Client: How does a binder grip a surface that mixes exposed aromatic and aliphatic side chains with charged ones? My target is the ribosomal silencing factor RsfS from Dethiosulfovibrio.

Target sequence: MEYSKQADSVAKAVSDKRGNDVTIMDVREGSTIAEEFVVVTANSDVHMKTLCEAASDALEDLGVSHTVEGQTSSMWRLIDAGYLLVHVFSSRGREFYDLERIWGDHPHIKLENKD

Starting minibinder: QDEEEDEEDYRRYLRRLAALMFRVLDLIGSVDLEDEEIIERLEEIYEEIMELIAETENEEILEDAYDALEYIEWLIRKIRRRIRAREREEEEDD

Here is the predicted structure of the unmutated complex.
């Protein structure tokens, strides 16, 4: 596994809170702003907040400094942990900010959705 | 007929906005560009979105456009923080 402990922990945390289409992307050779992305889709604004809290809690447990952005957006929340970026999207946001178009050919792992 | 033209205008604006965001995402994937150049190009795209905002009264397009501006503003802030960090290191080496 070449993904960081931070990325793995966040991905598990949002998956445990029923985040959809949870994906870890290695963007080290294809991004100027980060080395890894974790991307997840939420079902509602309340779910977006829950996923953001889960991601933030996972980073706090690891002692990783981060900020949260996008408080006014209906499409995205972003947790900026330096070299790791966590995008929590609505379904509309996932399509609009289509990160997989740019980085879909880079190494990635999609976590299995649970019922 | 007016409803059909409104729907076609909506789709044109949505495609235009999507193309601008494609360029934004392409820029953050352009690992060969200097940070300052990336900021200049992001600022150009920001202005193009502002022009789109001025051309329409469609509330859905406007909401998406302002959302995109907020994302671009965050990108610029993140890159500027990296530039300032490099400048501080250079001063300390003197």
């Amino acid at each position: 596994m070449e993904y960081s402990k931070q990325a793995d922990s966040v991905a598990k945390a949002v998956s445990d809170k029923r985040g959809n289409d949870v994906t870890i992307m290695d963007v080290r050779e294809g991004s100027t702003i980060a080395e890894e992305f974790v991307v997840v889709t939420a079902n509602s604004d309340v779910h977006m907040k829950t996923l953001c809290e889960a991601a933030s809690d996972a980073l706090e447990d690891l002692g990783v400094s981060h900020t949260v952005e996008g408080q006014t957006s209906s499409m995205w929340r972003l947790i900026d942990a330096g070299y790791l970026l966590v995008h929590v999207f609505s379904s509309r946001g996932r399509e609009f900010y289509d990160l997989e178009r740019i980085w879909g050919d880079h190494p990635h792992i999609k976590l299995e959705n649970k019922d | 007929q007016d409803e059909e033209e409104d729907e076609e205008d909506y789709r044109r604006y949505l495609r235009r906005l999507a193309a601008l965001m494609f360029r934004v995402l392409d820029l953050i994937g352009s690992v060969d560009l200097e940070d300052e150049e990336i900021i200049e190009r992001l600022e150009e795209i920001y202005e193009e979105i502002m022009e789109l905002i001025a051309e329409t009264e469609n509330e859905e397009i406007l909401e998406d456009a302002y959302d995109a501006l907020e994302y671009i503003e965050w990108l610029i802030r993140k890159i500027r923080r990296r530039i300032r960090a490099r400048e501080r290191e250079e001063e300390e080496d003197d």

Consultant: It must cover the greasy patches while giving nearby charges polar partners. The structures here are models, so every effect on binding is a prediction. Each round mutates the parent, meaning the best binder so far.

Client: Is the interaction likely to be reinforced by W74->F?

Consultant: Yes, likely reinforced, and this becomes the parent. The smaller ring, on the binder's third helix, keeps target E69, L78 and D80 but leaves I33 and L85. Binder F22 gains target I102, though the contacts don't clearly explain the improvement.

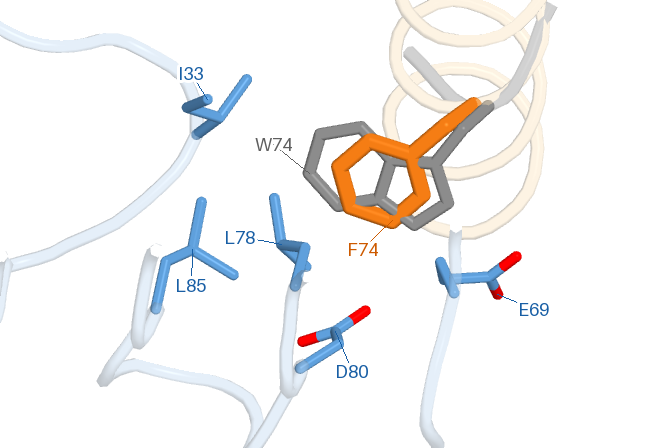
W74->F near target E69, L78 and D80, with old side chains gray, new ones orange and target residues blue. Each close-up shows one of several predicted models, with close polar atoms joined by dashes; a bond that most other predictions lack is treated as absent in the text.

Client: Would F74->I with L75->M bind less well than the parent?

Consultant: Yes, far less well in the prediction. M75 packs against target I33, but I74 trades target L78 and D80 for W76. A branched side chain may cover this strand surface less well than a flat ring.

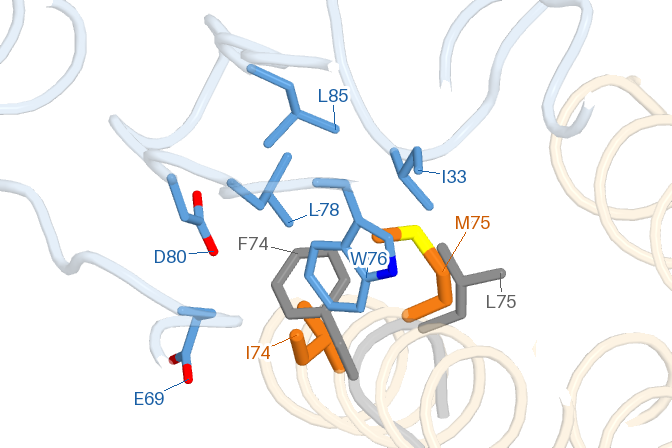
F74->I and L75->M near target I33, W76 and L78.

Client: Does binding get worse or better with E70->Y and K78->F?

Consultant: Much worse, most likely, with no reliable bound arrangement. In the parent, E70 hydrogen-bonds to target T72, while K78 pairs with target D80 and bonds to the G82 backbone. Aromatic rings cannot replace that charge pairing, though either mutation could be responsible.

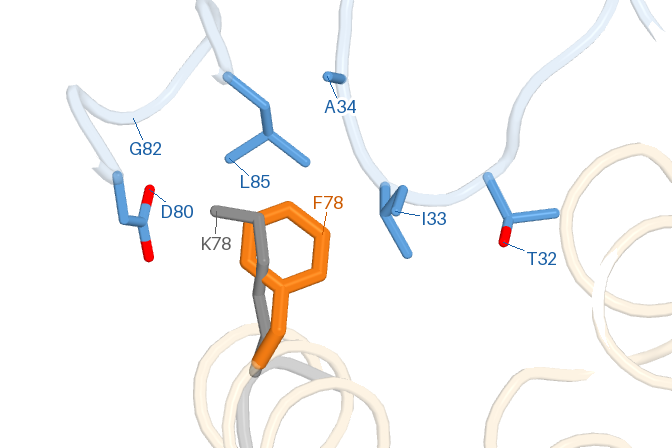
K78->F laid onto the parent's pose, near target I33, D80 and G82.

Client: Does I79->H reduce the binder's hold?

Consultant: No, the predicted hold is about the same, so the parent stays. Packing on target I33 gives way to packing and a hydrogen bond with T32, apparently an even exchange.

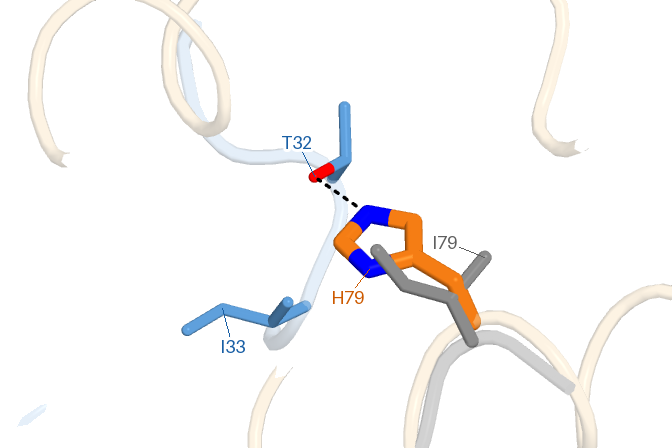
I79->H near target T32 and I33.

Client: Is a variant with I28->V, G29->A, A68->Q and Y71->F stronger or weaker?

Consultant: Weaker, as modelled. V28 preserves the old contacts and A29 packs on target W103, but F71 retains only target W76, losing H87 and Y97. The missing hydroxyl, which bonded to H87, is one suspect among four changes.

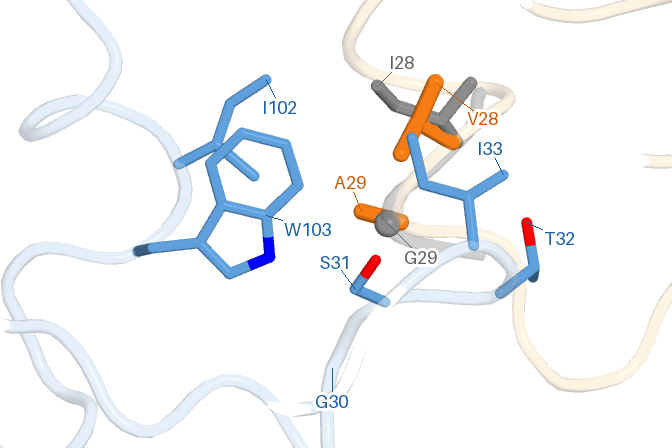
I28->V and G29->A near target T32, I33 and W103.

Client: Would L25->K with E70->M disrupt binding?

Consultant: Yes, severe disruption is predicted, and no pose is convincing. L25, on the first helix, normally nestles against target Y97, L99 and I102, probably a poor home for a charge. Methionine also cannot reproduce E70's bond to target T72.

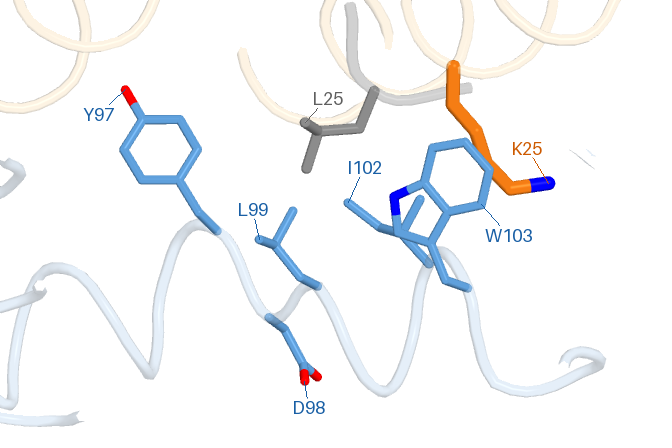
L25->K near target Y97, L99 and I102.

Client: Are Y10->Q, S30->D, E63->L and K78->L together likely to reinforce the interaction?

Consultant: No, they likely undermine it. L78 in the binder still touches target I33 but forfeits the links to D80 and G82, and L63 loses the hydrogen bond to target S74. Those polar losses plausibly contribute.

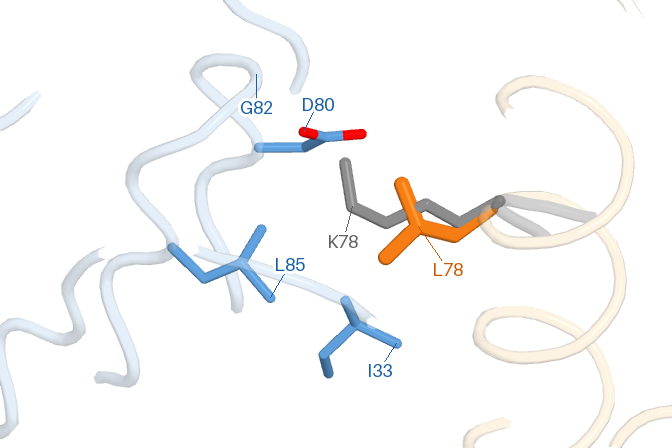
K78->L near target I33, D80 and G82.

Client: Would Y71->M bind less well?

Consultant: Yes, that is the expectation. Methionine keeps target W76 and reaches E69 and L78, but loses H87 and Y97, and the binder shifts. This lone mutation suggests that tyrosine's ring and hydroxyl help set the pose.

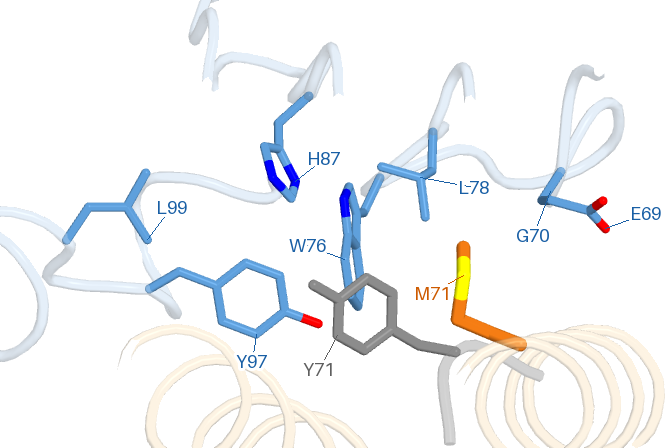
Y71->M near target W76, H87 and Y97.

Client: Is binding worse or better with L17->A, F22->Y, D26->E and R77->V?

Consultant: Worse, most likely. Y22 keeps target R101 and I102, but A17 only grazes target F96, and V77 gives up the salt bridge to target E69. Either loss could matter.

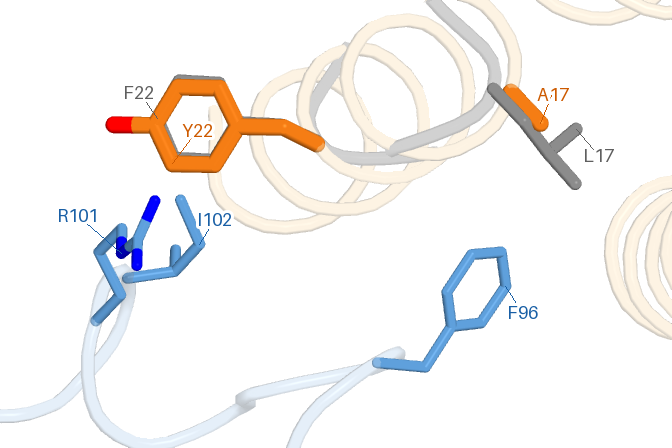
F22->Y and L17->A near target F96, R101 and I102.

Client: Do Q1->S, A18->E, F74->Y and R86->Q loosen the hold?

Consultant: No, the computed hold becomes firmer, and all four enter the parent. Y74 keeps the ring's packing and adds a hydrogen bond to target D80, a plausible but unisolated cause. E18 touches target F96 as alanine did, while binder positions 1 and 86 make no lasting contact.

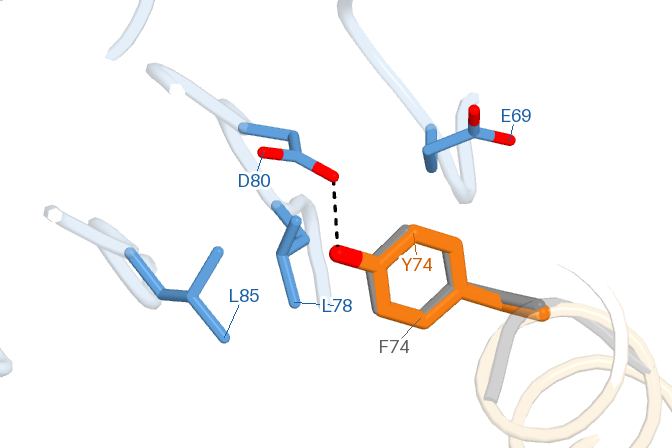
F74->Y near target E69, L78 and D80.

Client: Is the variant with L25->R, Y71->F, K78->R and R82->V stronger or weaker?

Consultant: Far weaker, by prediction. R78 preserves the salt bridge to target D80, but R25 loses target L99 and F71 loses the H87 bond. Both V82 and I28 are left without hydrogen bonds to target T32. The damage may be cumulative.

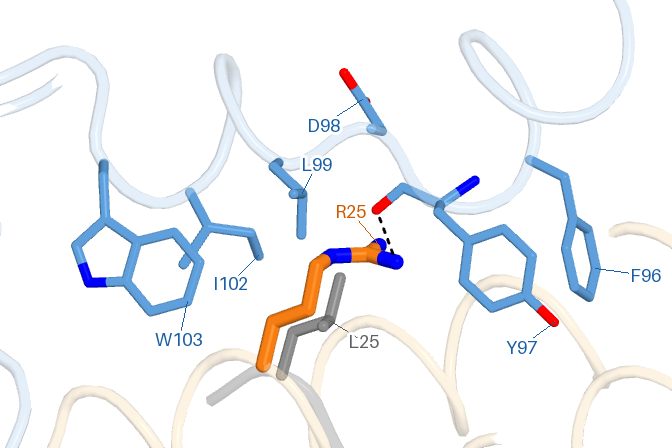
L25->R near target Y97, D98, L99 and I102.

Client: Would I28->M disrupt binding?

Consultant: No, modelled binding looks undisturbed, and the parent stays. Methionine also packs on target I33 and W103, and the bonds to T32 use the binder's backbone, which probably explains the tolerance.

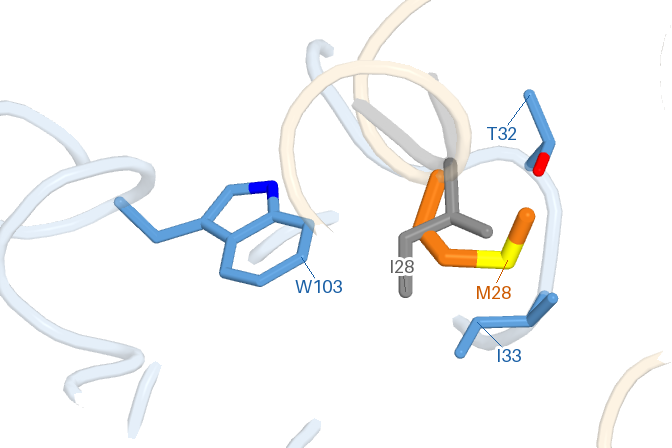
I28->M near target T32, I33 and W103.

Client: Is M21->K likely to reinforce the interaction?

Consultant: No, it likely undermines it. Lysine still lies against target F96 and Y97 and even bonds to the F96 backbone. That bond may not repay the cost of partly burying a charge.

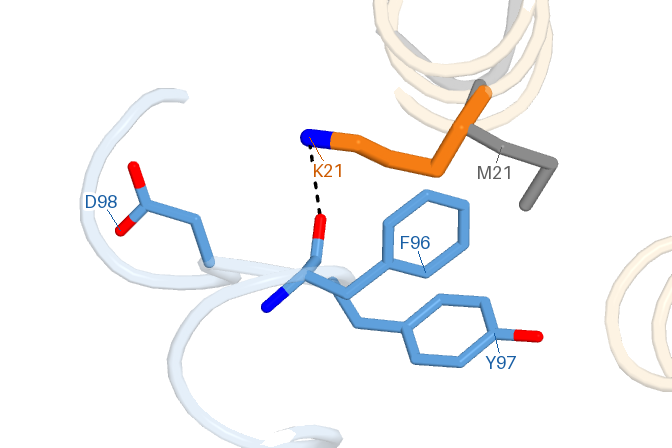
M21->K near target F96 and Y97.

Client: Would I28->V with D67->S bind less well?

Consultant: No, it is expected to bind better, and both are carried forward. V28 keeps isoleucine's contacts. S67 packs less than aspartate but retains hydrogen bonds to target S73 and Y97, and adds one from its backbone to W76. Binder Y10 now bonds to target R92. A smaller, neutral residue 67 may seat better, but neither mutation is tested alone.

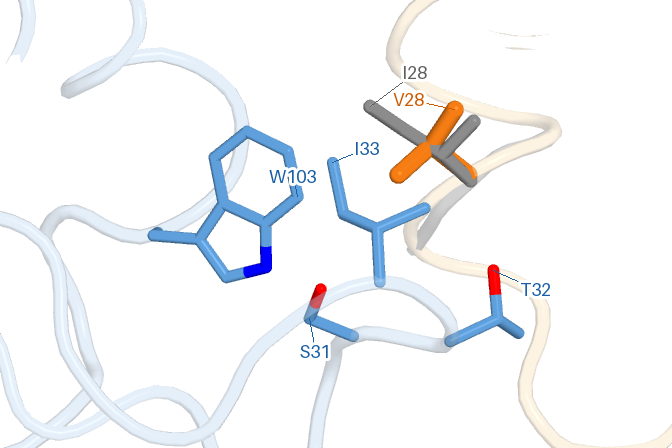
I28->V near target T32, I33 and W103.

Client: Does binding get worse or better with Y10->H, F22->H, E70->D and Y71->W?

Consultant: Much worse, most likely. H10 loses target R92, H22 loses I102, and the shorter D70 keeps its T72 bond but loses its packing. W71 contacts target W76 and Y97 without bonding to H87, so a bigger ring seems no substitute for tyrosine.

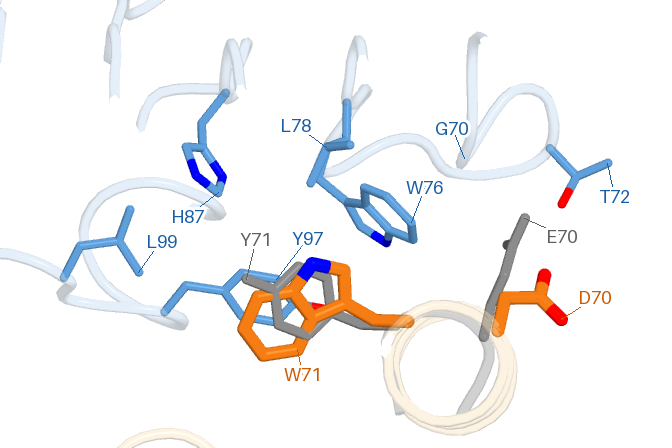
Y71->W and E70->D near target T72, W76, H87 and Y97.

Client: Does S30->H reduce the hold?

Consultant: No, the predicted hold is essentially unaffected, and the parent stands. This loop serine only brushes target T32 and histidine makes no stable contact, so little seems at stake.

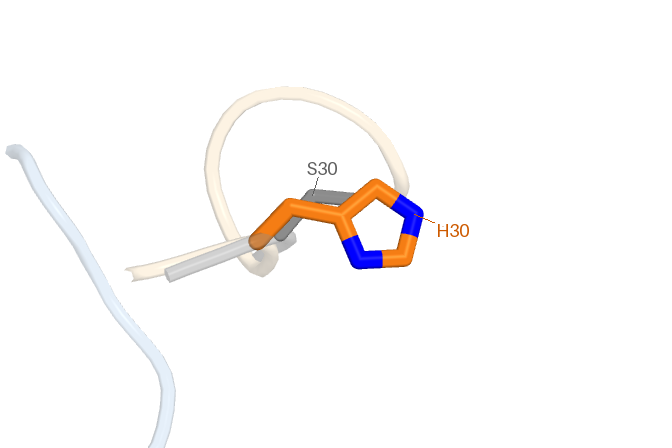
S30->H, with no target residue close enough to draw.

Client: Is D64->M stronger or weaker?

Consultant: Neither, it is modelled about on par, so D64 stays. Methionine keeps target M75 but loses the salt bridge to R92. New contacts elsewhere, including binder S67 against target M75, may compensate.

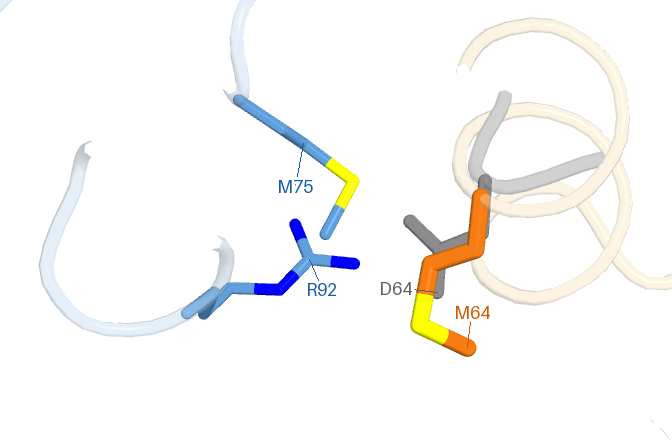
D64->M near target M75 and R92.

Client: Would S67->A, R77->Q, K78->Y and R81->W disrupt binding?

Consultant: Yes, heavily in the prediction, with no dependable pose. The set removes serine's hydroxyl and the positive charges facing target E69 and D80. Losing that charge complementarity is a reasonable explanation, though no single mutation can be blamed.

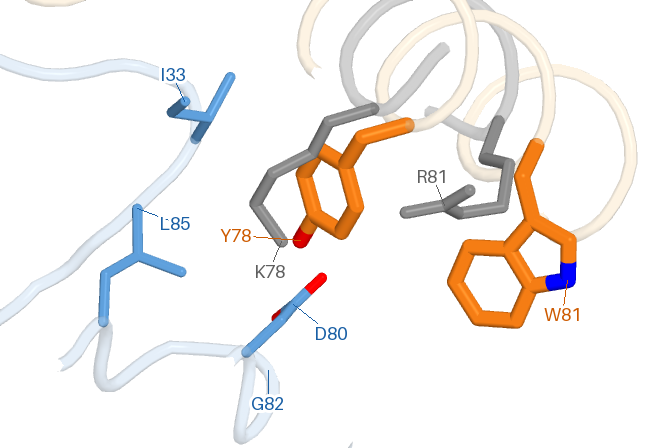
K78->Y and R81->W near target I33, D80 and G82.

Client: Which design is best overall?

Consultant: The one from round 14, with a confidently modelled interface and far better predicted binding than the start. It carries Q1->S, A18->E, I28->V, D67->S, W74->Y and R86->Q.

Final sequence: SDEEEDEEDYRRYLRRLEALMFRVLDLVGSVDLEDEEIIERLEEIYEEIMELIAETENEEILEDAYSALEYIEYLIRKIRRRIRAQEREEEEDD

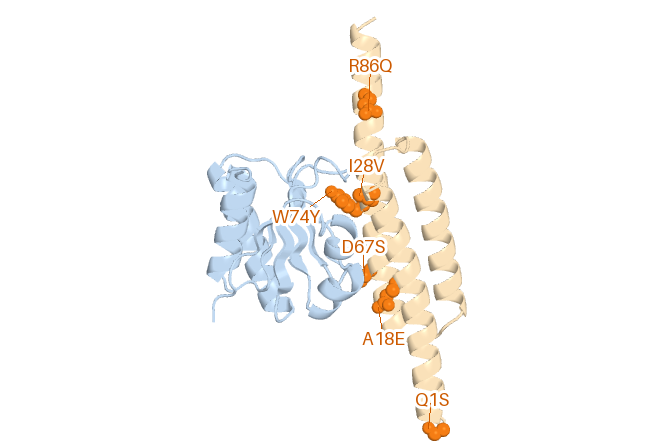
The final complex, with the target pale blue, the binder pale orange and side chains that differ from the start as orange spheres.

Client: What does this target want from a binder?

Consultant: The predictions favor a nonpolar first helix, with L17, M21, F22 and L25 covering target F96, Y97, L99 and I102. Position 28 takes several hydrophobic side chains while its backbone bonds to target T32.

On the third helix, they favor Y71 bonding to target H87 and an aromatic residue 74, with tyrosine reaching target D80. Mostly on evidence from combined mutations, they also favor S67 and E70 against the target's polar loop, and positive residues at 77, 78 and 81 opposite target E69 and D80.

Binder positions 30, 64 and 79 appear to have some latitude. The models argue against positive charges at 21 or 25, replacing Y71, and trading the third helix's basic residues for hydrophobic ones.